# Side-chain changes in a minibinder against an HTH cro/C1-type domain-containing protein

The target is an HTH cro/C1-type domain-containing protein.

Target sequence: MMVLLRHLLGDVLRRLRQRQGRTLREVSADARVSLGYLSEVERGQKEASSELLSSICGALGVPLSQVLREVSDQLALAELQEAALLEDAVSGDPDPARDLGITRVPDRVPQVADMAGV

Starting binder sequence: PPPSLPPYIEVDITSFGGLVDLVVIPSRGVSPELILFYMVAYTLILRRLGAKVLVDVVYEGEEDEEEEDLLEKILEEYEKIIKASQ

Computed backbone of the complex, before any changes:
Amino acid sequence: MMVLLRHLLGDVLRRLRQRQGRTLREVSADARVSLGYLSEVERGQKEASSELLSSICGALGVPLSQVLREVSDQLALAELQEAALLEDAVSGDPDPARDLGITRVPDRVPQVADMAGV
Amino acid sequence: PPPSLPPYIEVDITSFGGLVDLVVIPSRGVSPELILFYMVAYTLILRRLGAKVLVDVVYEGEEDEEEEDLLEKILEEYEKIIKASQ
């Protein structure tokens, strides 16, 4: 189990906020949670209590069930990927090429537009 | 980034479509001027690449009232500079 549920949940919440074009500050104010807390939840560094998760979903205008469905879909994908890795492990080929796991990668995603189009 | 002592700034950049979400995360003790520099510099670079930028500046953990006030002042200065650069 490399995938932590809190990382999947945080990613779903972040994408929902980004789709709305809202800042962390805007959502945290509506949810009545601290800005730092919301930031850590989105980054998978904190677990959200059910009460706080409900407040965040309310601020985003989405039902908690939608968030949980998206998390479930992401988890199912991760489980499928893990099953494929287990098949490779039975074949005796452990390969870390997919993820070094040394550092978080999100800070290296600067590509918003292809340089060829600029 | 350097260890938490001495001060450091973490920059977390993610995107969705043409929107770029820029979150600047200074350790406590980093000067407001350096925080502002990172916010402005990254924004201008991302805009030159065609992105619409959402910016936040946050501390790790829960901020107190004095810290929240400081971050708000930094954001206000950021907005003045970015508006003037249009």

Every structure and every shift in binding described here is a prediction, not a measurement.

## The binder's strands and nearby loop

Trial 1 gives the starting binder isoleucine in place of Leu54, histidine in place of Val55, serine in place of Gly61 and tryptophan in place of Leu75. Leu54 rests against target Gly21, Arg22 and Thr23, and Val55 grazes that threonine. The Gly61 backbone hydrogen-bonds to target Glu40, while Leu75 leans on target Arg25. Predicted binding is much weaker. No reliable bound structure emerges, so the loss cannot be traced to any one change.

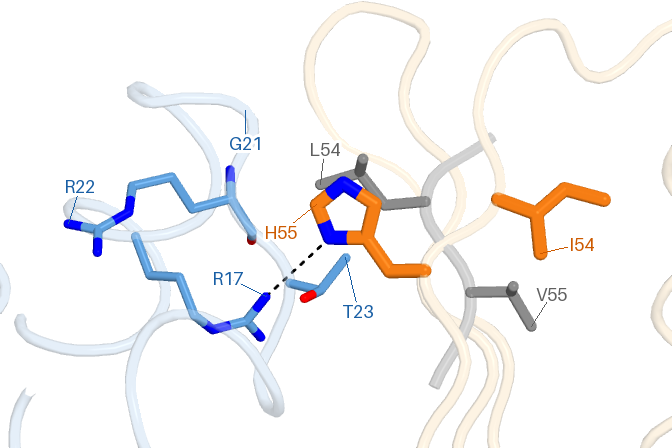
Isoleucine in place of Leu54 and histidine in place of Val55 near target Gly21, Arg22 and Thr23, with old side chains gray, new ones orange and target residues blue. Only one of the repeated predictions is pictured each time, with dashes for its possible hydrogen bonds; the text goes by what most predictions agree on, which may be fewer bonds.

Trial 2 puts isoleucine in place of Leu19, a second-strand residue lying against target Gln18. The variant underperforms in silico, and the starting design remains the current lead. Its placement on the target is uncertain, leaving no contacts to explain the result.

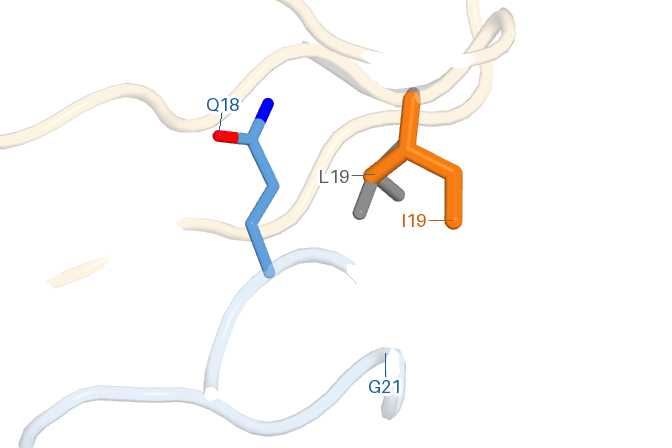
Isoleucine in place of Leu19, beside target Gln18 and Gly21.

Trial 3 alters the third strand, with lysine in place of Leu54 and glutamate in place of Asp56. Leu54 covers target Gly21 through Thr23. Asp56 sits against target Thr23 and Leu24 and hydrogen-bonds to the backbone of target Leu24 and Arg25. Predicted affinity is far lower, with no dependable pose. Aspartate suits the exposed backbone NH groups at the start of a helix, and the longer glutamate may overshoot them, though the lysine could also be responsible.

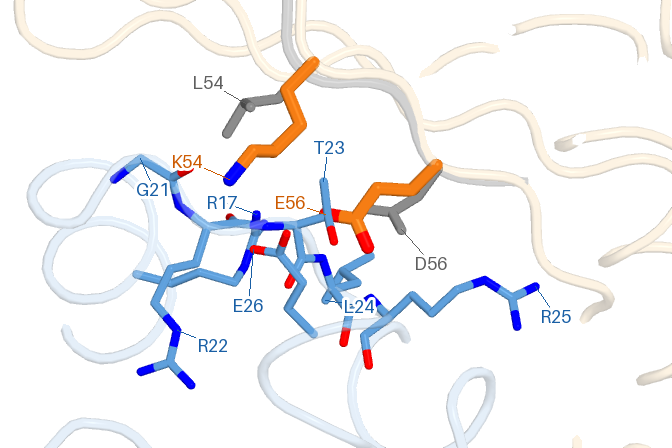
Glutamate in place of Asp56 and lysine in place of Leu54, overlaid on the earlier pose near target Gly21 through Arg25.

Trial 4 combines aspartate in place of Phe16, isoleucine in place of Leu19, arginine in place of Lys52 and proline in place of Glu60. Phe16 lies against target Gln18 and Arg19, and Leu19 against the same glutamine. Lys52 has no lasting contact, and Glu60 only brushes target Glu40. Predicted binding is stronger, and all four changes pass into the current lead.

Binder Asp16 now forms a salt bridge with target Arg19, and Ile19 adds a backbone hydrogen bond to target Gln18. Arg52 and Pro60 only skim the target. Binder Asp12 and Thr14 gain hydrogen bonds to target Arg14, although binder Asp21 and Leu54 give up some contacts. Pairing an acid with this arginine-rich helix plausibly helps, but no change is isolated. Ile19, unfavorable alone, may depend on its neighbors or simply be outweighed.

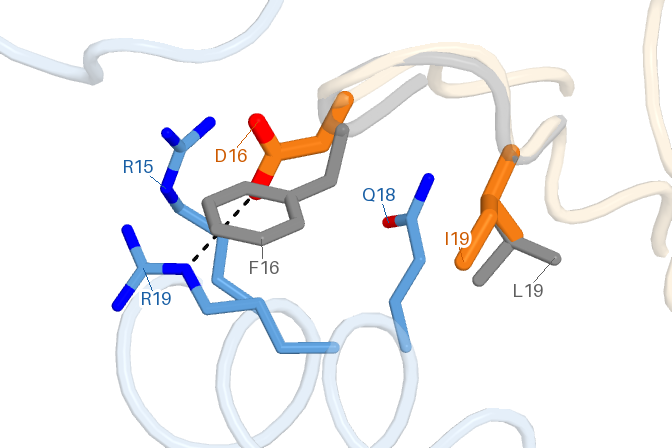
Aspartate in place of Phe16 and isoleucine in place of Leu19 near target Arg15, Gln18 and Arg19, with the old binder overlaid on the new pose.

Trial 5 introduces glutamate in place of Asp21 and isoleucine in place of Leu54. Asp21 pairs with target Arg14 and Arg17 and touches target Gln18, close to the like charge of target Glu42. Leu54 now meets target Gln18 and Gly21. The variant falls far below the current lead in predicted affinity and has no trustworthy pose. A longer acid might fit poorly between the arginines, or branching nearer the backbone might spoil the fit at position 54.

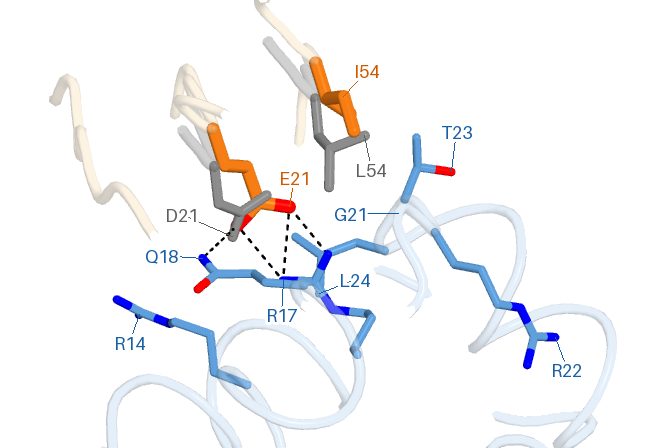
Glutamate in place of Asp21 and isoleucine in place of Leu54, with target Arg14, Arg17, Gln18 and Gly21.

Trial 6 tests glutamine in place of Glu62, a loop residue that hydrogen-bonds to target Ser34 and rests on target Tyr37. Predicted affinity is lower. Gln62 still touches the serine but loses the hydrogen bond and the tyrosine contact, suggesting that a carboxylate is a better acceptor here than a neutral amide.

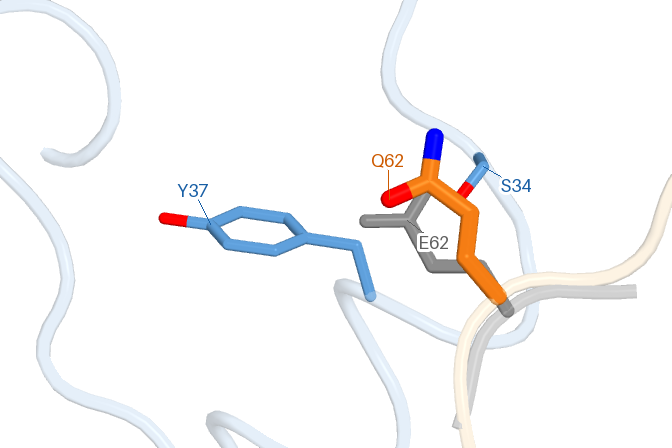
Glutamine in place of Glu62, near target Ser34 and Tyr37.

Trial 7 places methionine in the first strand in place of Asp12, which makes a salt bridge and a backbone hydrogen bond with target Arg14 and contacts target Arg43. This single change makes predicted binding much weaker. Met12 retains only the Arg43 contact and the binder shifts, breaking the Asp21 salt bridge to target Arg14 and the Glu62 hydrogen bond to target Ser34. The aspartate probably helps position the whole binder.

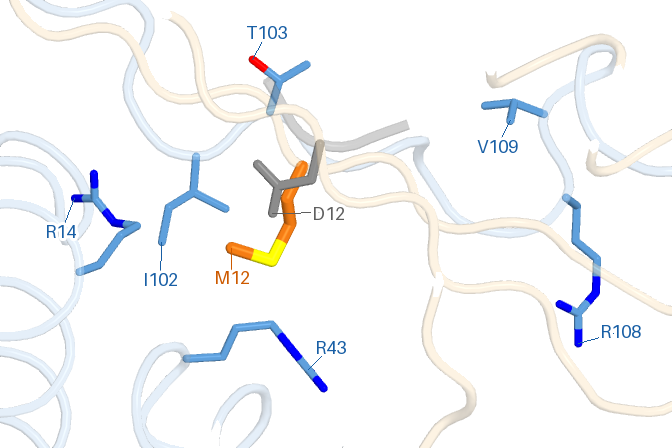
Methionine in place of Asp12, among target Arg14, Arg43 and Arg108.

Trial 8 brings serine in place of Asp16, leucine in place of Ile19, glutamate in place of Leu54 and aspartate in place of Glu62. On the target, the old residues respectively engage Arg19, Gln18, Gln18 with Gly21, and Ser34 with Tyr37. The design underperforms heavily in silico, and its binding mode is unresolved. Losing the charge pair with target Arg19 is one possible cause among several.

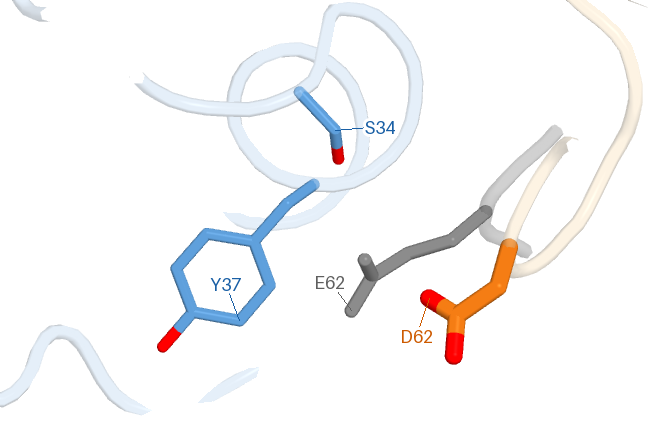
Aspartate in place of Glu62, overlaid on the earlier pose beside target Ser34 and Tyr37.

Trial 9 uses arginine in place of Pro7, aspartate in place of Tyr8, phenylalanine in place of Ile9 and tyrosine in place of Val58. Pro7 and Tyr8 make no consistent contact, Ile9 grazes target Val112, and Val58 nestles against target Leu35 and Ser39. Predicted binding is weaker.

Tyr58 reaches target Gly36 and hydrogen-bonds to target Ser39, while the other new residues find no stable partner. In a shifted pose, binder Glu10 and Val57 gain polar contacts, but binder Ile25 leaves target Arg43, and the loop loses its hydrogen bonds to target Glu40 and Ser34. The bulky ring may win local contacts by displacing others, though it is not tested alone.

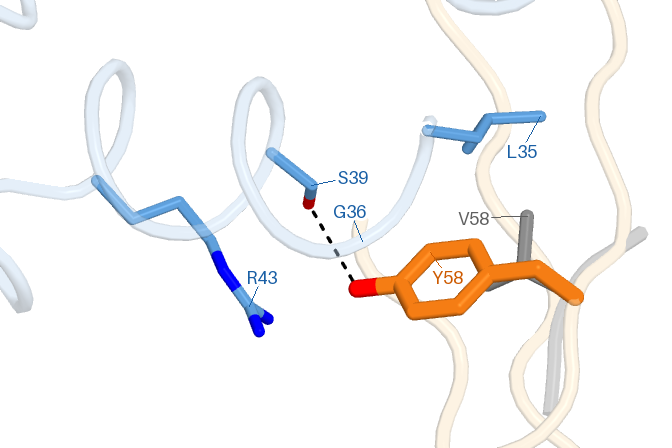
Tyrosine in place of Val58 near target Leu35, Gly36 and Ser39, with the old binder overlaid on the new pose.

Trial 10 has phenylalanine in place of Val23, isoleucine in place of Val55, alanine in place of Glu62 and isoleucine in place of Leu71. Val23 contacts target Leu24, and Glu62 engages target Ser34 and Tyr37. Val55 and Leu71 lightly touch target Thr23 and Arg25, respectively. Predicted affinity is much lower.

Phe23 spreads across target Arg14, Arg17, Leu24 and Arg43 as the binder moves. The Ile55 backbone bonds to target Arg25, Ala62 keeps only the tyrosine contact, and Ile71 has no partner. Crowding by the ring and loss of the bond to target Ser34 could both contribute.

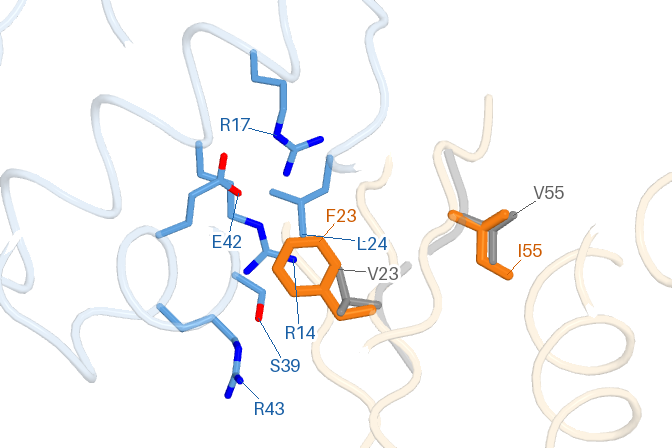
Phenylalanine in place of Val23 and isoleucine in place of Val55, with target Arg14, Arg17, Leu24 and Arg43.

## The binder's helices and the interface rim

Trial 11 puts glutamate in place of Leu34, a first-helix residue with no persistent target contact. It outperforms the current lead in silico and replaces it. Glu34 makes no steady contact either, but the pose adjusts and binder Ile13 and Ser15 settle against target Val109. The effect seems indirect, perhaps reflecting added negative charge opposite an arginine-rich site.

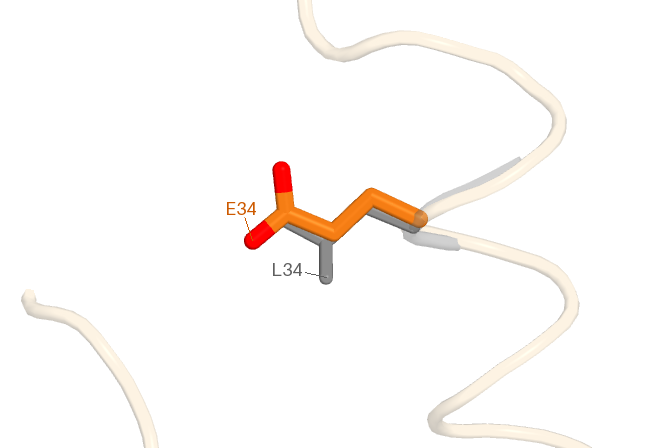
Glutamate in place of Leu34, with the old binder overlaid on the new pose.

Trial 12 pairs glutamine in place of Ile13 with tyrosine in place of Ile19. Ile13 touches target Val109, while Ile19 rests on target Gln18 and bonds to it through the backbone. Predicted binding is far weaker. In the altered pose, Gln13 makes only glancing contacts, and Tyr19 keeps the backbone bond but lies on target Gly21. Binder Thr14, Ser15 and Glu62 also lose interactions. Either added polarity at 13 or added bulk at 19 may unseat the strands.

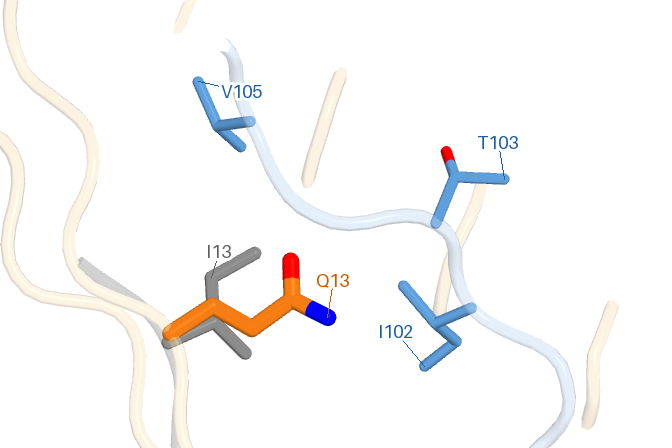
Glutamine in place of Ile13 near target Ile102, Thr103 and Val105, with the old binder overlaid on the new pose.

Trial 13 tests serine in place of Leu5, a loop residue without a regular target partner. The variant underperforms by a wide margin in silico. Ser5 also lacks a partner, yet the binder moves, losing its packing against target Val109 and its bond to target Ser34, while binder Glu72 gains a salt bridge to target Arg25. Direct contacts do not explain this, and the leucine may instead support the binder's own fold.

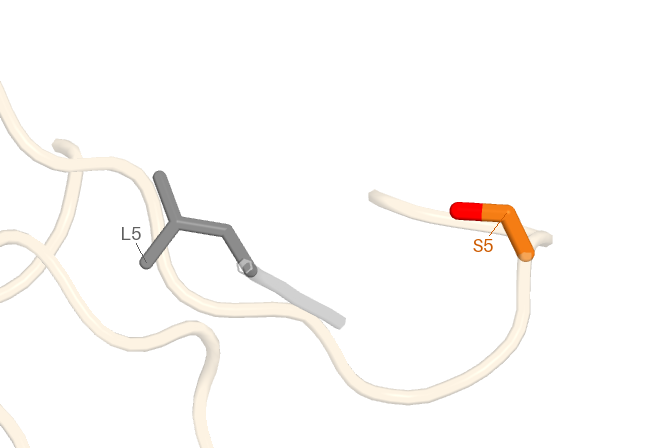
Serine in place of Leu5, with the old binder overlaid on the new pose.

Trial 14 introduces glutamate in place of Phe37 and phenylalanine in place of Leu75. Phe37, in the first helix, has no stable target contact, and Leu75, in the second, now just brushes target Arg25. Predicted affinity is higher, so both changes join the current lead. Phe75 lies against that arginine, while Glu37 remains unengaged. An aromatic face suits arginine's flat, charged end, but the extra acid could also account for the gain.

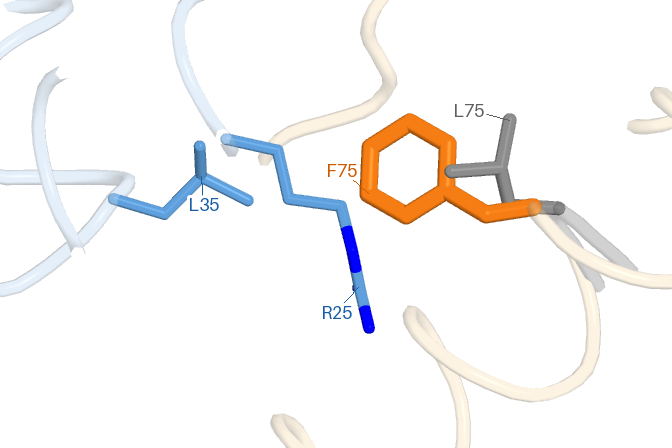
Phenylalanine in place of Leu75, near target Arg25 and Leu35.

## Acidic positions in the binder's strands and loop

Trial 15 combines isoleucine in place of Arg52, proline in place of Asp56, threonine in place of Val58 and histidine in place of Glu72. Arg52 skims target Gly21, and Asp56 bonds to the backbone of target Leu24 and Arg25. Val58 meets target Leu35 and Ser39, and Glu72 pairs with target Arg25 in the current lead. Predicted binding is much weaker, and no credible complex results. Proline cannot reproduce the aspartate's hydrogen bonds and tends to disrupt strands, making it a likely contributor alongside the removal of Glu72's charge.

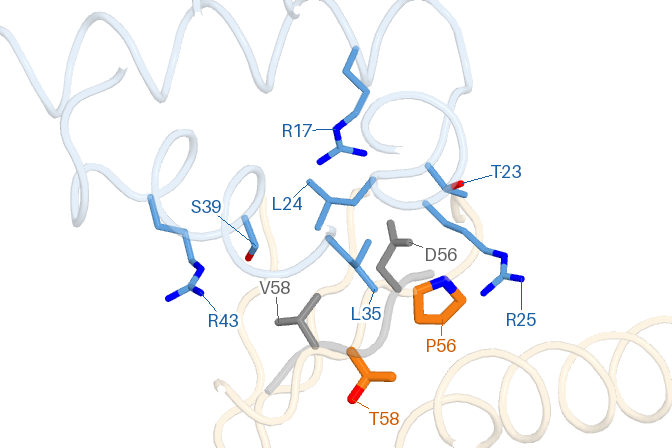
Proline in place of Asp56 and threonine in place of Val58, overlaid on the earlier pose near target Leu24, Arg25, Leu35 and Ser39.

Trial 16 brings proline in place of Val11, histidine in place of Asp12, aspartate in place of Glu62 and leucine in place of Phe75. Val11 has no lasting contact, whereas Asp12 now bridges target Arg14 and Arg108. Glu62 engages target Ser34 and Tyr37, and Phe75 rests on target Arg25. Predicted affinity drops sharply.

His12 touches only target Arg43, and Asp62 merely grazes target Lys46. Pro11 stays unengaged, and Leu75 still meets target Arg25. As the pose shifts, binder Asp21 loses its salt bridge to target Arg14 and binder Glu63 leaves target Leu35. The resemblance to trial 7 suggests that removing Asp12 is part of the cause.

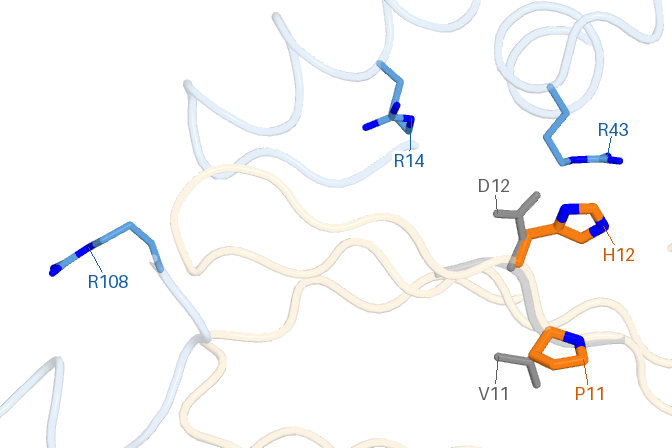
Histidine in place of Asp12 and proline in place of Val11, with target Arg14, Arg43 and Arg108.

Trial 17 puts serine in place of Leu5 and serine in place of Asp64, loop residues that make no sustained target contact. The variant underperforms the current lead in silico. Neither serine engages the target, and binder Glu63 no longer rests on target Leu35. The contacts explain little, though an indirect role for Leu5 would also fit trial 13.

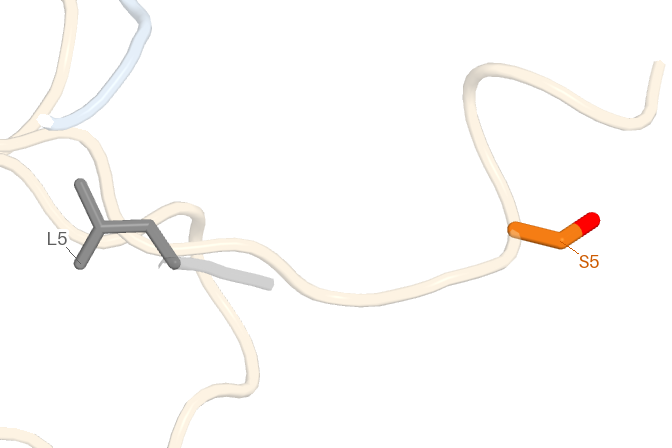
Serine in place of Leu5, with the earlier binder superimposed on the new pose.

## The whole interface

The best design overall comes from trial 14, with far stronger predicted binding than the start. It carries Asp16, Ile19, Arg52 and Pro60 from trial 4, Glu34 from trial 11, and the added Glu37 and Phe75.

Final binder sequence: PPPSLPPYIEVDITSDGGIVDLVVIPSRGVSPEEILEYMVAYTLILRRLGARVLVDVVYPGEEDEEEEDLLEKIFEEYEKIIKASQ

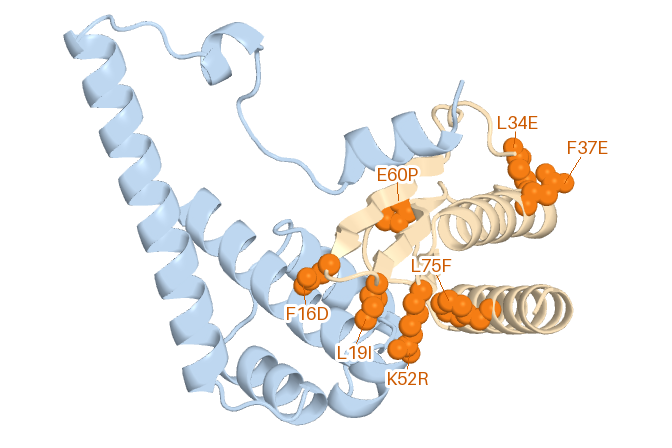
The final complex, with the target pale blue, the binder pale orange and side chains that differ from the start as orange spheres.

The predictions favor a binder that meets this target's arginines with well-placed acids. Binder Asp12, facing target Arg14 and Arg108, and binder Glu62, bonding to target Ser34, have the clearest support, because replacing either alone lowers predicted affinity. Combined changes are consistent with keeping Asp16 for target Arg19, Asp21 for target Arg14 and Arg17, Asp56 for the target backbone at Leu24 and Arg25, and Glu72 for target Arg25. Binder Thr14, Gly61 and Glu63 supply further hydrogen bonds.

Between these polar contacts, the favored design uses compact hydrophobic side chains at binder positions 19, 23, 25, 54 and 58, with Phe75 against target Arg25. Away from the interface, the predictions favor Glu34 and keeping Leu5. They disfavor variants that remove or resize the contacting acids, put aromatic rings at 19, 23 or 58, or place proline in a strand, although the evidence on size and proline comes only from grouped changes.